Researcher: The target is the archaeal transcriptional regulator MntR, or possibly one domain of it: MTSRGTEDYLEAIYELIQEKGYARAVDIARRLNVRPPSVTEMVQRLGNSGFLIYERYRGITLTEEGERVARSVLKRHNLLFDFLTLLGVDKEVAEQDACEIEHHLHPESIEAIATLLTLLRTPVGERVLEELYSIQGEGGED

The starting minibinder is: DEDKEERRRALEAHLDELFARMKEEMKRDIEANGGDRDYLLDALDWFATQVSVKLLENRDRLSPSFVRRHERLAELAAEGVENEDDAEEVVDRL

The two are predicted to dock like this:
Amino acid sequence: MTSRGTEDYLEAIYELIQEKGYARAVDIARRLNVRPPSVTEMVQRLGNSGFLIYERYRGITLTEEGERVARSVLKRHNLLFDFLTLLGVDKEVAEQDACEIEHHLHPESIEAIATLLTLLRTPVGERVLEELYSIQGEGGED
Amino acid sequence: DEDKEERRRALEAHLDELFARMKEEMKRDIEANGGDRDYLLDALDWFATQVSVKLLENRDRLSPSFVRRHERLAELAAEGVENEDDAEEVVDRL
């Protein structure tokens, strides 16, 4: 059984709100592929912890703290996705791997990758990437 | 013991009354709101979730059959949210 953390729920809720304008418990269950009782338990816990509000007939909303956490997770996801695709990883693989990695790296590692990604987008970095792609092409030629 | 059984029955009677009141209030509120589908769906989602919350909070003190019956009630409401074309029918059936 895969562990579903606070971060996965807050990210899913944030994305649903961005996509649809609302988040319902049913939508969360479907997005995360979890059973409804699991969603109920986590939503209650997150509400008690100050990450979300579930008001009568208003759906689920994030508090400032909940949104801050969700944005942080999404930022890490996007960083890892961009990094992997820049290295030549297929987008579908990069998406899956970013999802797997984003919860496991310590902040120090994330910061190091972010710094490297910034460097790779300078003229010096572009030359490094050209050489990388050349090395990768040698195995396949063309 | 007999005291424990009496307390369980009292709790179950209380929750039955609570859920019935919540349902009737929801139906009244939906009717008063005048047909906004998003409002109706938000109400059903909230009702399903609140029933589930009460069951979760009290699970150790409720009979399994009581829990299963009301889990089915919550599932029915959730089906109305998932299948939006059926939502009004679900409200009537609750």

Modeller: All structures and outcomes here are computed predictions, not measurements.

Researcher: The first round is E25F/L41F. Binder E25 forms a salt bridge with target R56, and binder L41 rests against target R24. Does the variant outperform the starting design at binding?

Modeller: No, it is predicted to underperform badly, with no reliable bound arrangement. Phenylalanine cannot keep the salt bridge, which may contribute, but either mutation could be responsible. The start remains the running best.

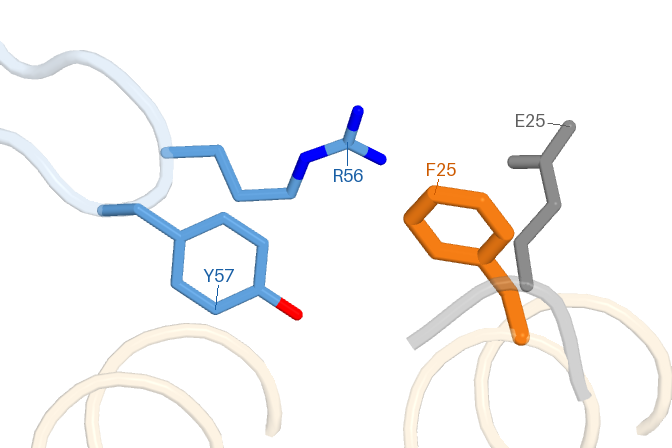
E25F is shown near target R56 and Y57, with the old side chain gray, the new one orange and target residues blue. Only one of the repeated predictions is pictured each time, with dashes for its possible hydrogen bonds; only those that persist from model to model count as bonds in the text.

Researcher: Binder Y39 lies against target Y57. How would you describe the impact of Y39R on binding?

Modeller: Negative, by the prediction, so Y39 stays. Arginine still touches target Y57, and binder V53 gains contact with target T40. A flexible, charged side chain probably suits the target's ring less well than another aromatic does.

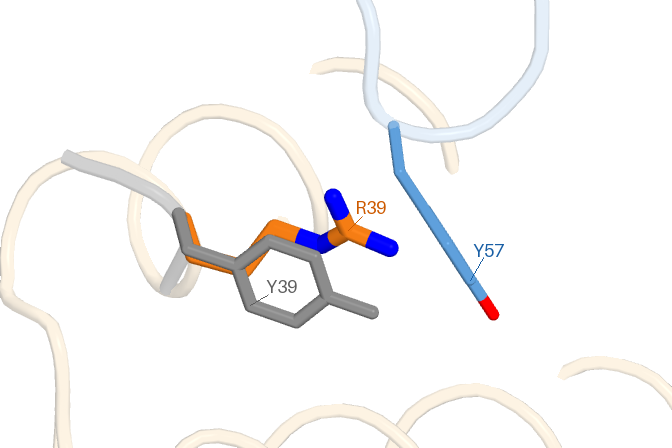
Y39R is shown beside target Y57.

Researcher: Binder A43 touches target Y57, while binder E84 only grazes target R24. Say we engineer in A43F/E84H. Gain, loss, or no real change in binding?

Modeller: A large predicted loss, without a dependable pose, so both are dropped. Phenylalanine may be too bulky for the space beside target Y57, though its effect is not isolated.

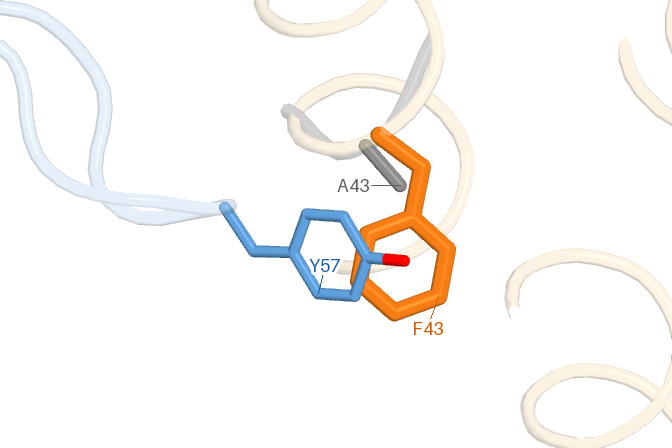
A43F is overlaid on the earlier pose beside target Y57.

Researcher: Next is D45Y/W46Y, in the second helix. Binder D45 touches target R24 and A25, and hydrogen-bonds to target Y54 and the backbone of A25 and V26. Binder W46 lies against target Y54, R56 and Y57, with a backbone hydrogen bond to Y54. Might this variant bind more poorly?

Modeller: Yes, far poorer binding is expected, and the pair is discarded. No credible complex emerges. Losing a compact carboxylate suited to backbone amides could matter, as could shrinking the broad tryptophan ring.

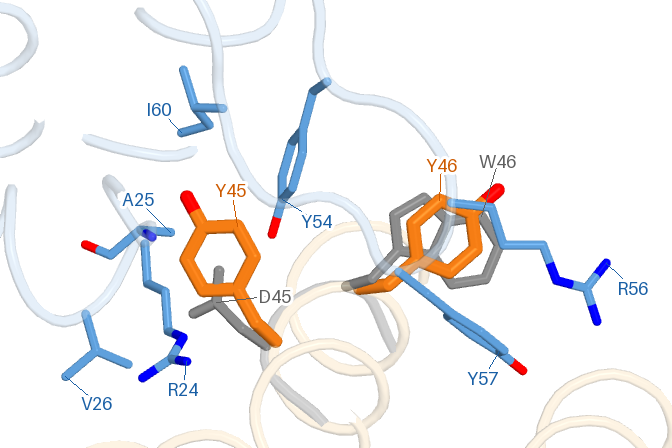
D45Y/W46Y is overlaid on the earlier pose near target R24, A25, V26, Y54, R56 and Y57.

Researcher: W46F/S52D changes that same tryptophan along with binder S52, which touches target T40. Does it outperform the running best?

Modeller: No, it is predicted to underperform and is not kept. Binder F46 contacts target Y54 through Y57 but loses the backbone hydrogen bond. Binder D52 still meets target T40, now joined by binder T49. The smaller ring or the added charge might explain the decline.

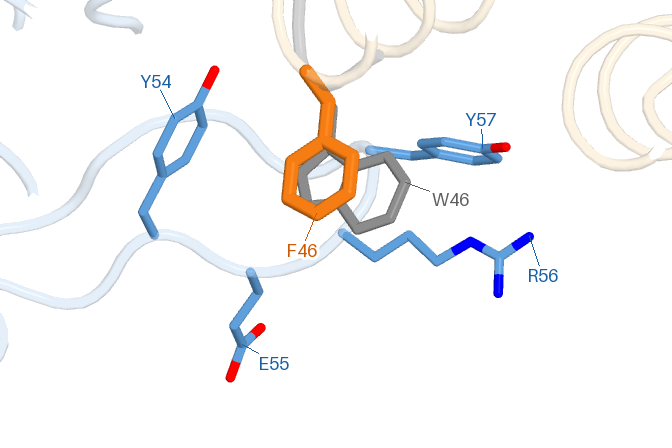
W46F is shown with target Y54, E55, R56 and Y57.

Researcher: Binder S52 contacts target T40, and binder V53 only brushes target T40 and Q44. What impact does S52N/V53T have on binding?

Modeller: Negligible, according to the model, so the running best stands. Binder N52 keeps the contact with target T40, and binder T53 hydrogen-bonds to target Q44. That bond may merely replace one with water.

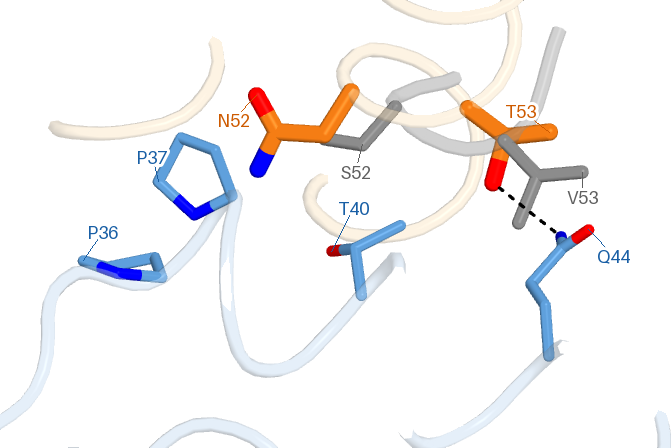
S52N/V53T is shown with target P36, P37, T40 and Q44.

Researcher: Binder D29 makes a salt bridge with target R56, and both touches and hydrogen-bonds to target Y57. Binder V81 rests on target V26. Say we introduce D29N/V81L. Gain, loss, or no real change?

Modeller: A predicted loss, so neither is kept. The pose is too uncertain to give contacts. Removing the charge near target R56 or crowding target V26 could each be the cause.

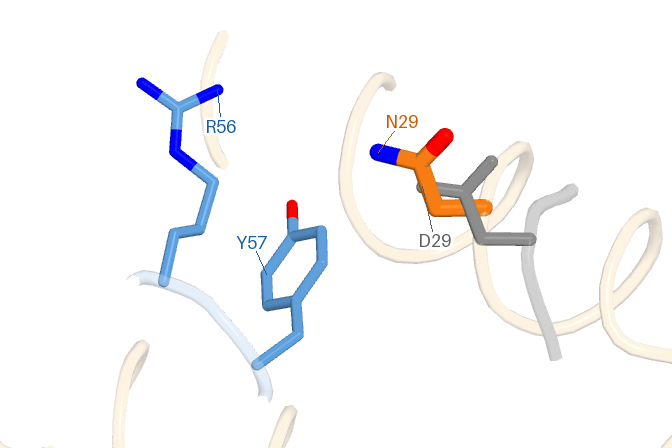
D29N is shown near target R56 and Y57.

Researcher: Binder A43 sits against target Y57, while binder T49 touches and hydrogen-bonds to target Y54. Might A43M/T49V bind more poorly?

Modeller: Yes, much poorer binding is expected, with no trustworthy placement, and the pair is dropped. Methionine may crowd target Y57, and valine gives up a hydroxyl, but this round cannot separate those effects.

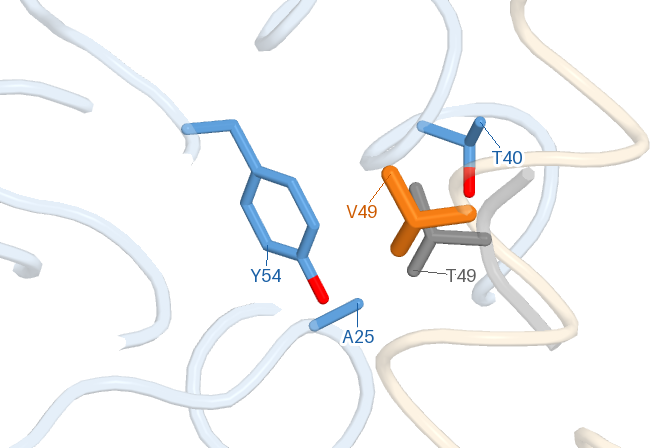
T49V is shown with target A25, T40 and Y54.

Researcher: V53A trims the binder valine that hardly reaches target T40 and Q44. Does it outperform the running best?

Modeller: Yes, it is predicted to outperform, and it becomes the running best. Alanine itself makes just as little contact, but binder T49 and L56 now both meet target T40. The smaller side chain may let the second helix settle closer.

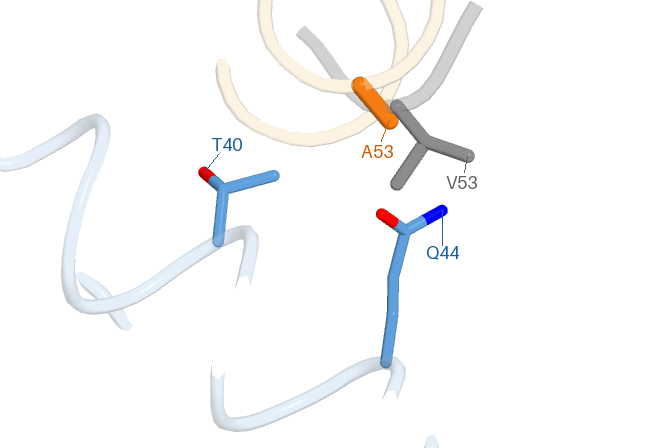
V53A is shown near target T40 and Q44.

Researcher: With V53A carried forward, binder D42 forms a salt bridge with target R24 and touches target Y57. How would you describe the impact of D42Y?

Modeller: Strongly negative in the prediction, with no convincing complex, so D42 stays. Tyrosine removes the charge that pairs with target R24 and adds bulk, and both probably hurt.

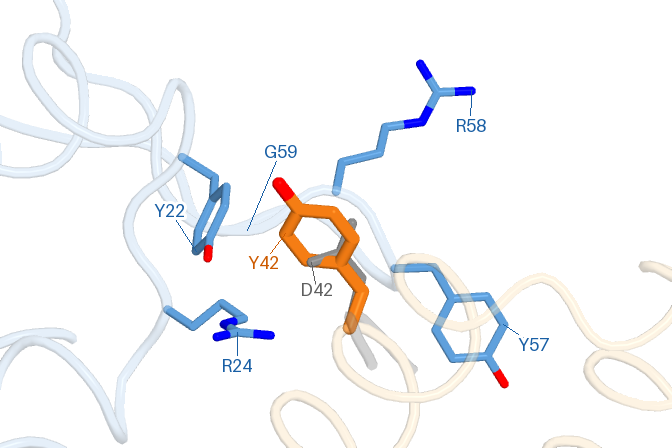
D42Y is shown with target Y22, R24, Y57, R58 and G59.

Researcher: Say we put E25P into the binder's first helix, replacing the glutamate paired with target R56. Gain, loss, or no real change?

Modeller: A large computed loss, and the mutation is discarded. The binder can no longer be placed reliably. Proline cannot form the salt bridge and lacks the backbone amide hydrogen a helix uses, so it may also distort the fold.

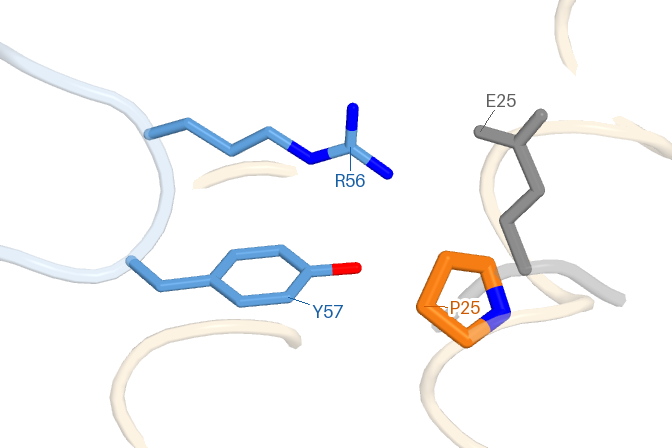
E25P is overlaid on the earlier pose near target R56 and Y57.

Researcher: Binder D38 forms a salt bridge with target R24. Might D38S be expected to bind more poorly?

Modeller: No, predicted binding is similar, and the running best keeps D38. Serine hydrogen-bonds to target R24, including a bond involving the backbone, which may make up for the lost charge pair.

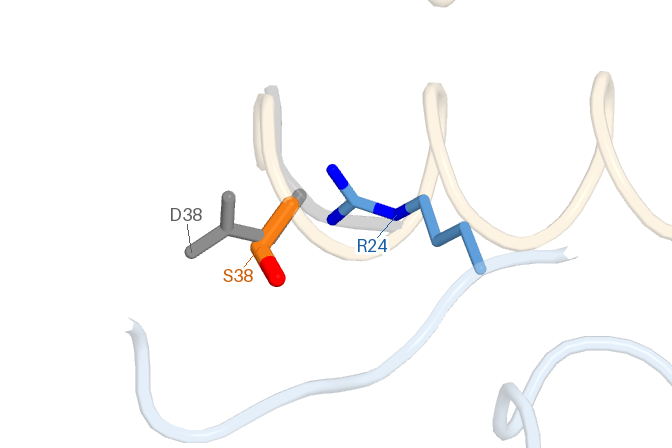
D38S is shown beside target R24.

Researcher: Binder D42 pairs with target R24 and touches target Y57, while binder E82 lies against target V26. Does D42A/E82D outperform the running best?

Modeller: No, it is predicted to fall far short, with no dependable pose, and is set aside. Losing the salt bridge is a plausible cause, given D42Y, although shortening binder E82 could contribute.

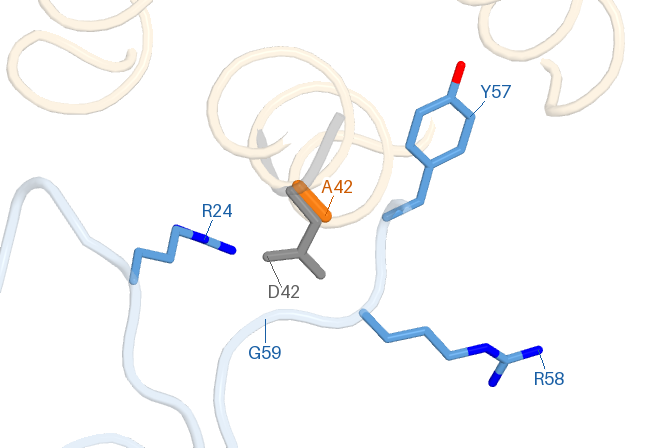
D42A is overlaid on the earlier pose with target R24, Y57, R58 and G59.

Researcher: Y39F removes the hydroxyl from the binder ring that meets target Y57. What is its impact on binding?

Modeller: Most likely negligible, as modelled, so Y39 stays. Phenylalanine keeps the same contact. Taken with Y39R, this suggests that the ring matters more than its hydroxyl.

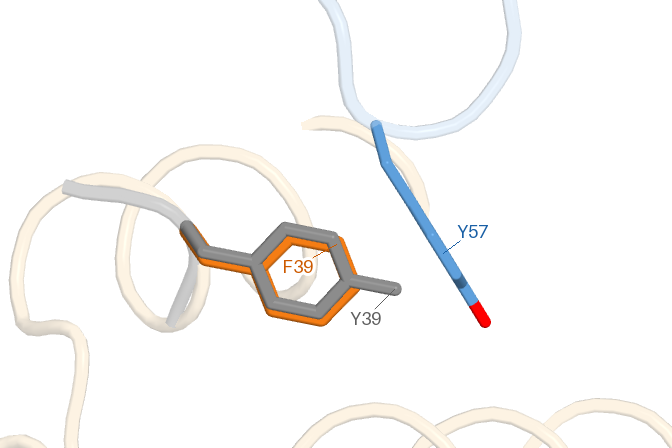
Y39F is shown beside target Y57.

Researcher: Say we introduce D42A/L56R. Binder D42 engages target R24 and Y57, and binder L56 rests on target T40 and E41. Gain, loss, or no real change?

Modeller: A large predicted loss, without a credible bound arrangement, so neither is kept. All three variants lacking binder D42 fare very poorly, which points to that aspartate, though the arginine's own effect is unknown.

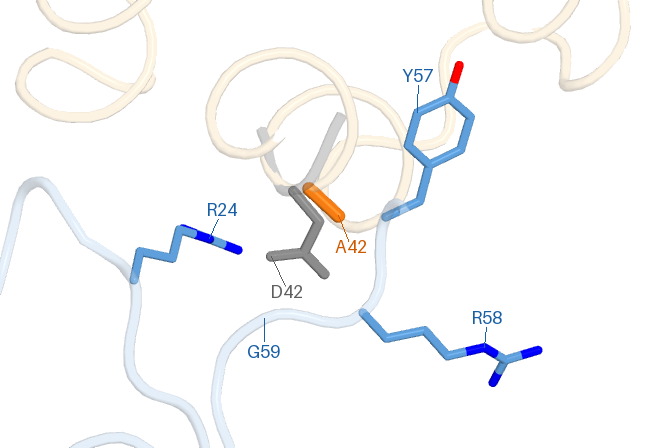
D42A is laid onto the earlier pose near target R24, Y57, R58 and G59.

Researcher: A43K replaces the small binder alanine against target Y57. Might it bind more poorly?

Modeller: Yes, far poorer binding is expected, with no reliable pose, so A43 stays. This time the position changes alone. Together with the phenylalanine and methionine variants, it suggests there is little room here for a large side chain.

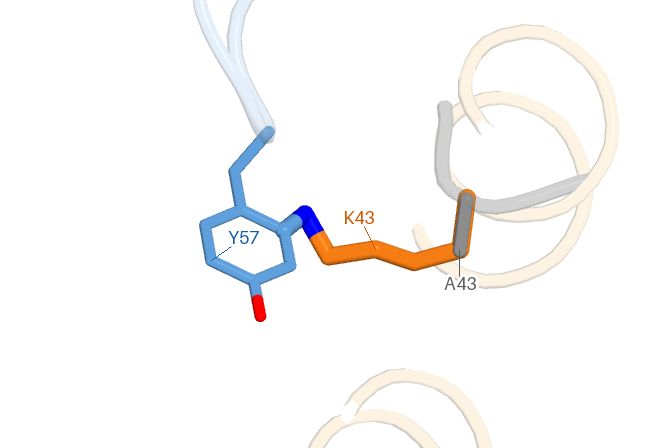
A43K is overlaid on the earlier pose beside target Y57.

Researcher: In the running best, binder S52 touches and hydrogen-bonds to target T40, and binder V81 contacts target V26. Does S52Y/V81A outperform it?

Modeller: Yes, it is predicted to bind better, and both mutations join V53A. Binder Y52 loses the hydrogen bond but spreads across target P36, P37 and T40, while binder A81 still meets target V26. Aromatic rings fit well against prolines, which may explain the gain, though neither mutation is tested alone.

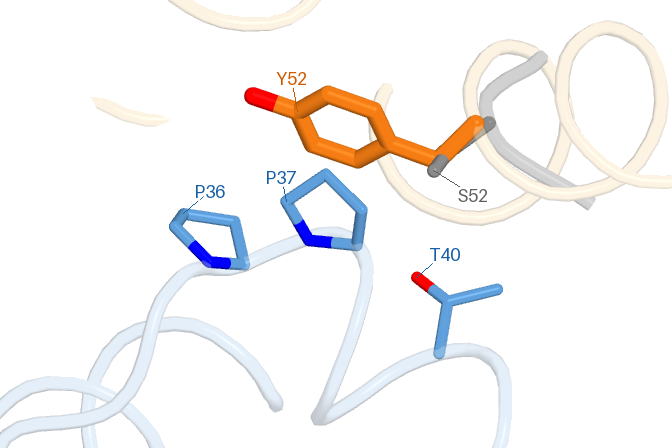
S52Y is shown with target P36, P37 and T40.

Researcher: Binder T49 touches target T40 and Y54 and hydrogen-bonds to the latter. Binder L56 contacts target T40 and E41. How would you describe the impact of T49V/L56N?

Modeller: Positive, by the prediction, and both are carried forward. Binder V49 keeps both contacts without the hydrogen bond, while binder N56 trades leucine's contacts for a hydrogen bond to the backbone of target P37. Either could drive the gain. Since valine is tolerated here, methionine looks the likelier problem in A43M/T49V, although the surrounding sequence has changed.

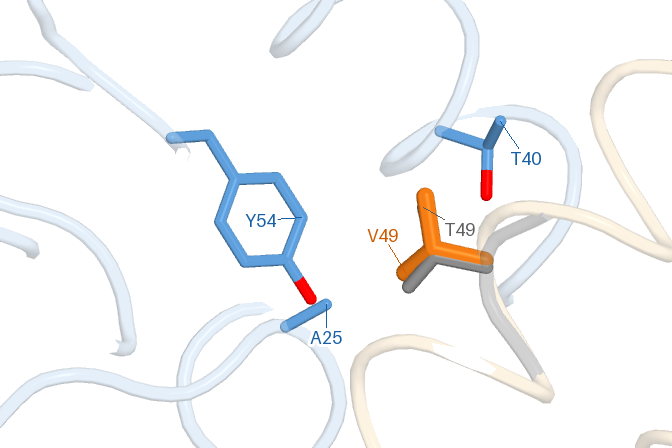
T49V is shown near target A25, T40 and Y54.

Researcher: Binder W46 lies against target Y54, R56 and Y57, and binder V49 against target T40 and Y54. Say we engineer in W46D/V49W. Gain, loss, or no real change?

Modeller: A large predicted loss, with no convincing complex, so both are dropped. Aspartate removes a broad aromatic surface, and a tryptophan one helical turn along may crowd the target instead of restoring it.

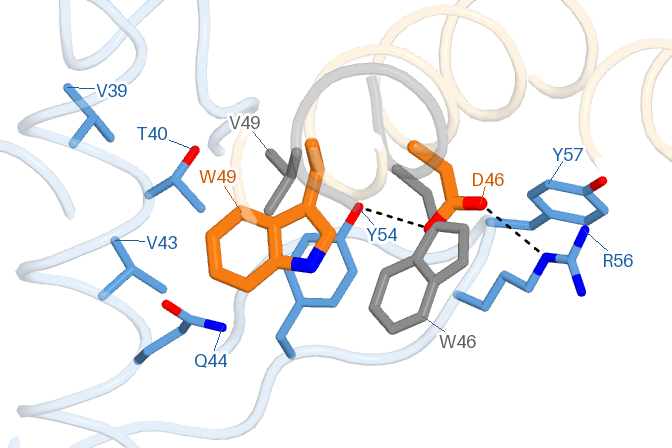
W46D/V49W is shown with target residues including T40, Y54, R56 and Y57.

Researcher: Which design is best overall?

Modeller: The one carrying T49V/S52Y/V53A/L56N/V81A. It has a confidently modelled interface and is predicted to bind far better than the start: DEDKEERRRALEAHLDELFARMKEEMKRDIEANGGDRDYLLDALDWFAVQVYAKLNENRDRLSPSFVRRHERLAELAAEGAENEDDAEEVVDRL

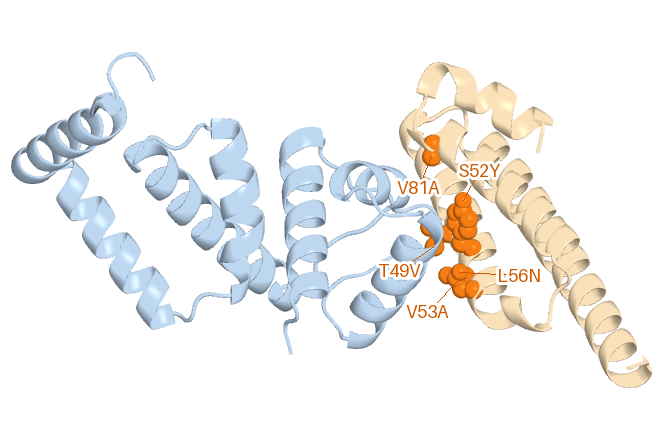
The whole final complex shows the target in pale blue and the binder in pale orange, with side chains that differ from the start as orange spheres.

Researcher: What does this target want from a binder?

Modeller: The predictions favor acidic side chains facing its arginines, with the binder's second helix carrying most of the interface. Binder D38 and D42 pair with target R24, binder E25 with target R56, and binder E82 with target R30. Binder D42 looks especially important, whereas serine can stand in for D38. Binder D45 hydrogen-bonds to target Y54 and the backbone of target A25 and V26.

Around target Y57, they favor an aromatic ring at binder position 39, a small alanine at 43 and a broad tryptophan at 46, with binder M26 and D29 also in contact. Farther along, the preferred binder combines compact V49, aromatic Y52 against the target's prolines, small A53 and hydrogen-bonding N56, plus A81 in the third helix. Of those five, only A53 shows its benefit alone.

The predictions argue against bulk at binder position 43, arginine at 39, proline at 25 and replacing D42. Variants that change binder D29, D45 or W46 also fare worse, though that evidence comes only from paired mutations.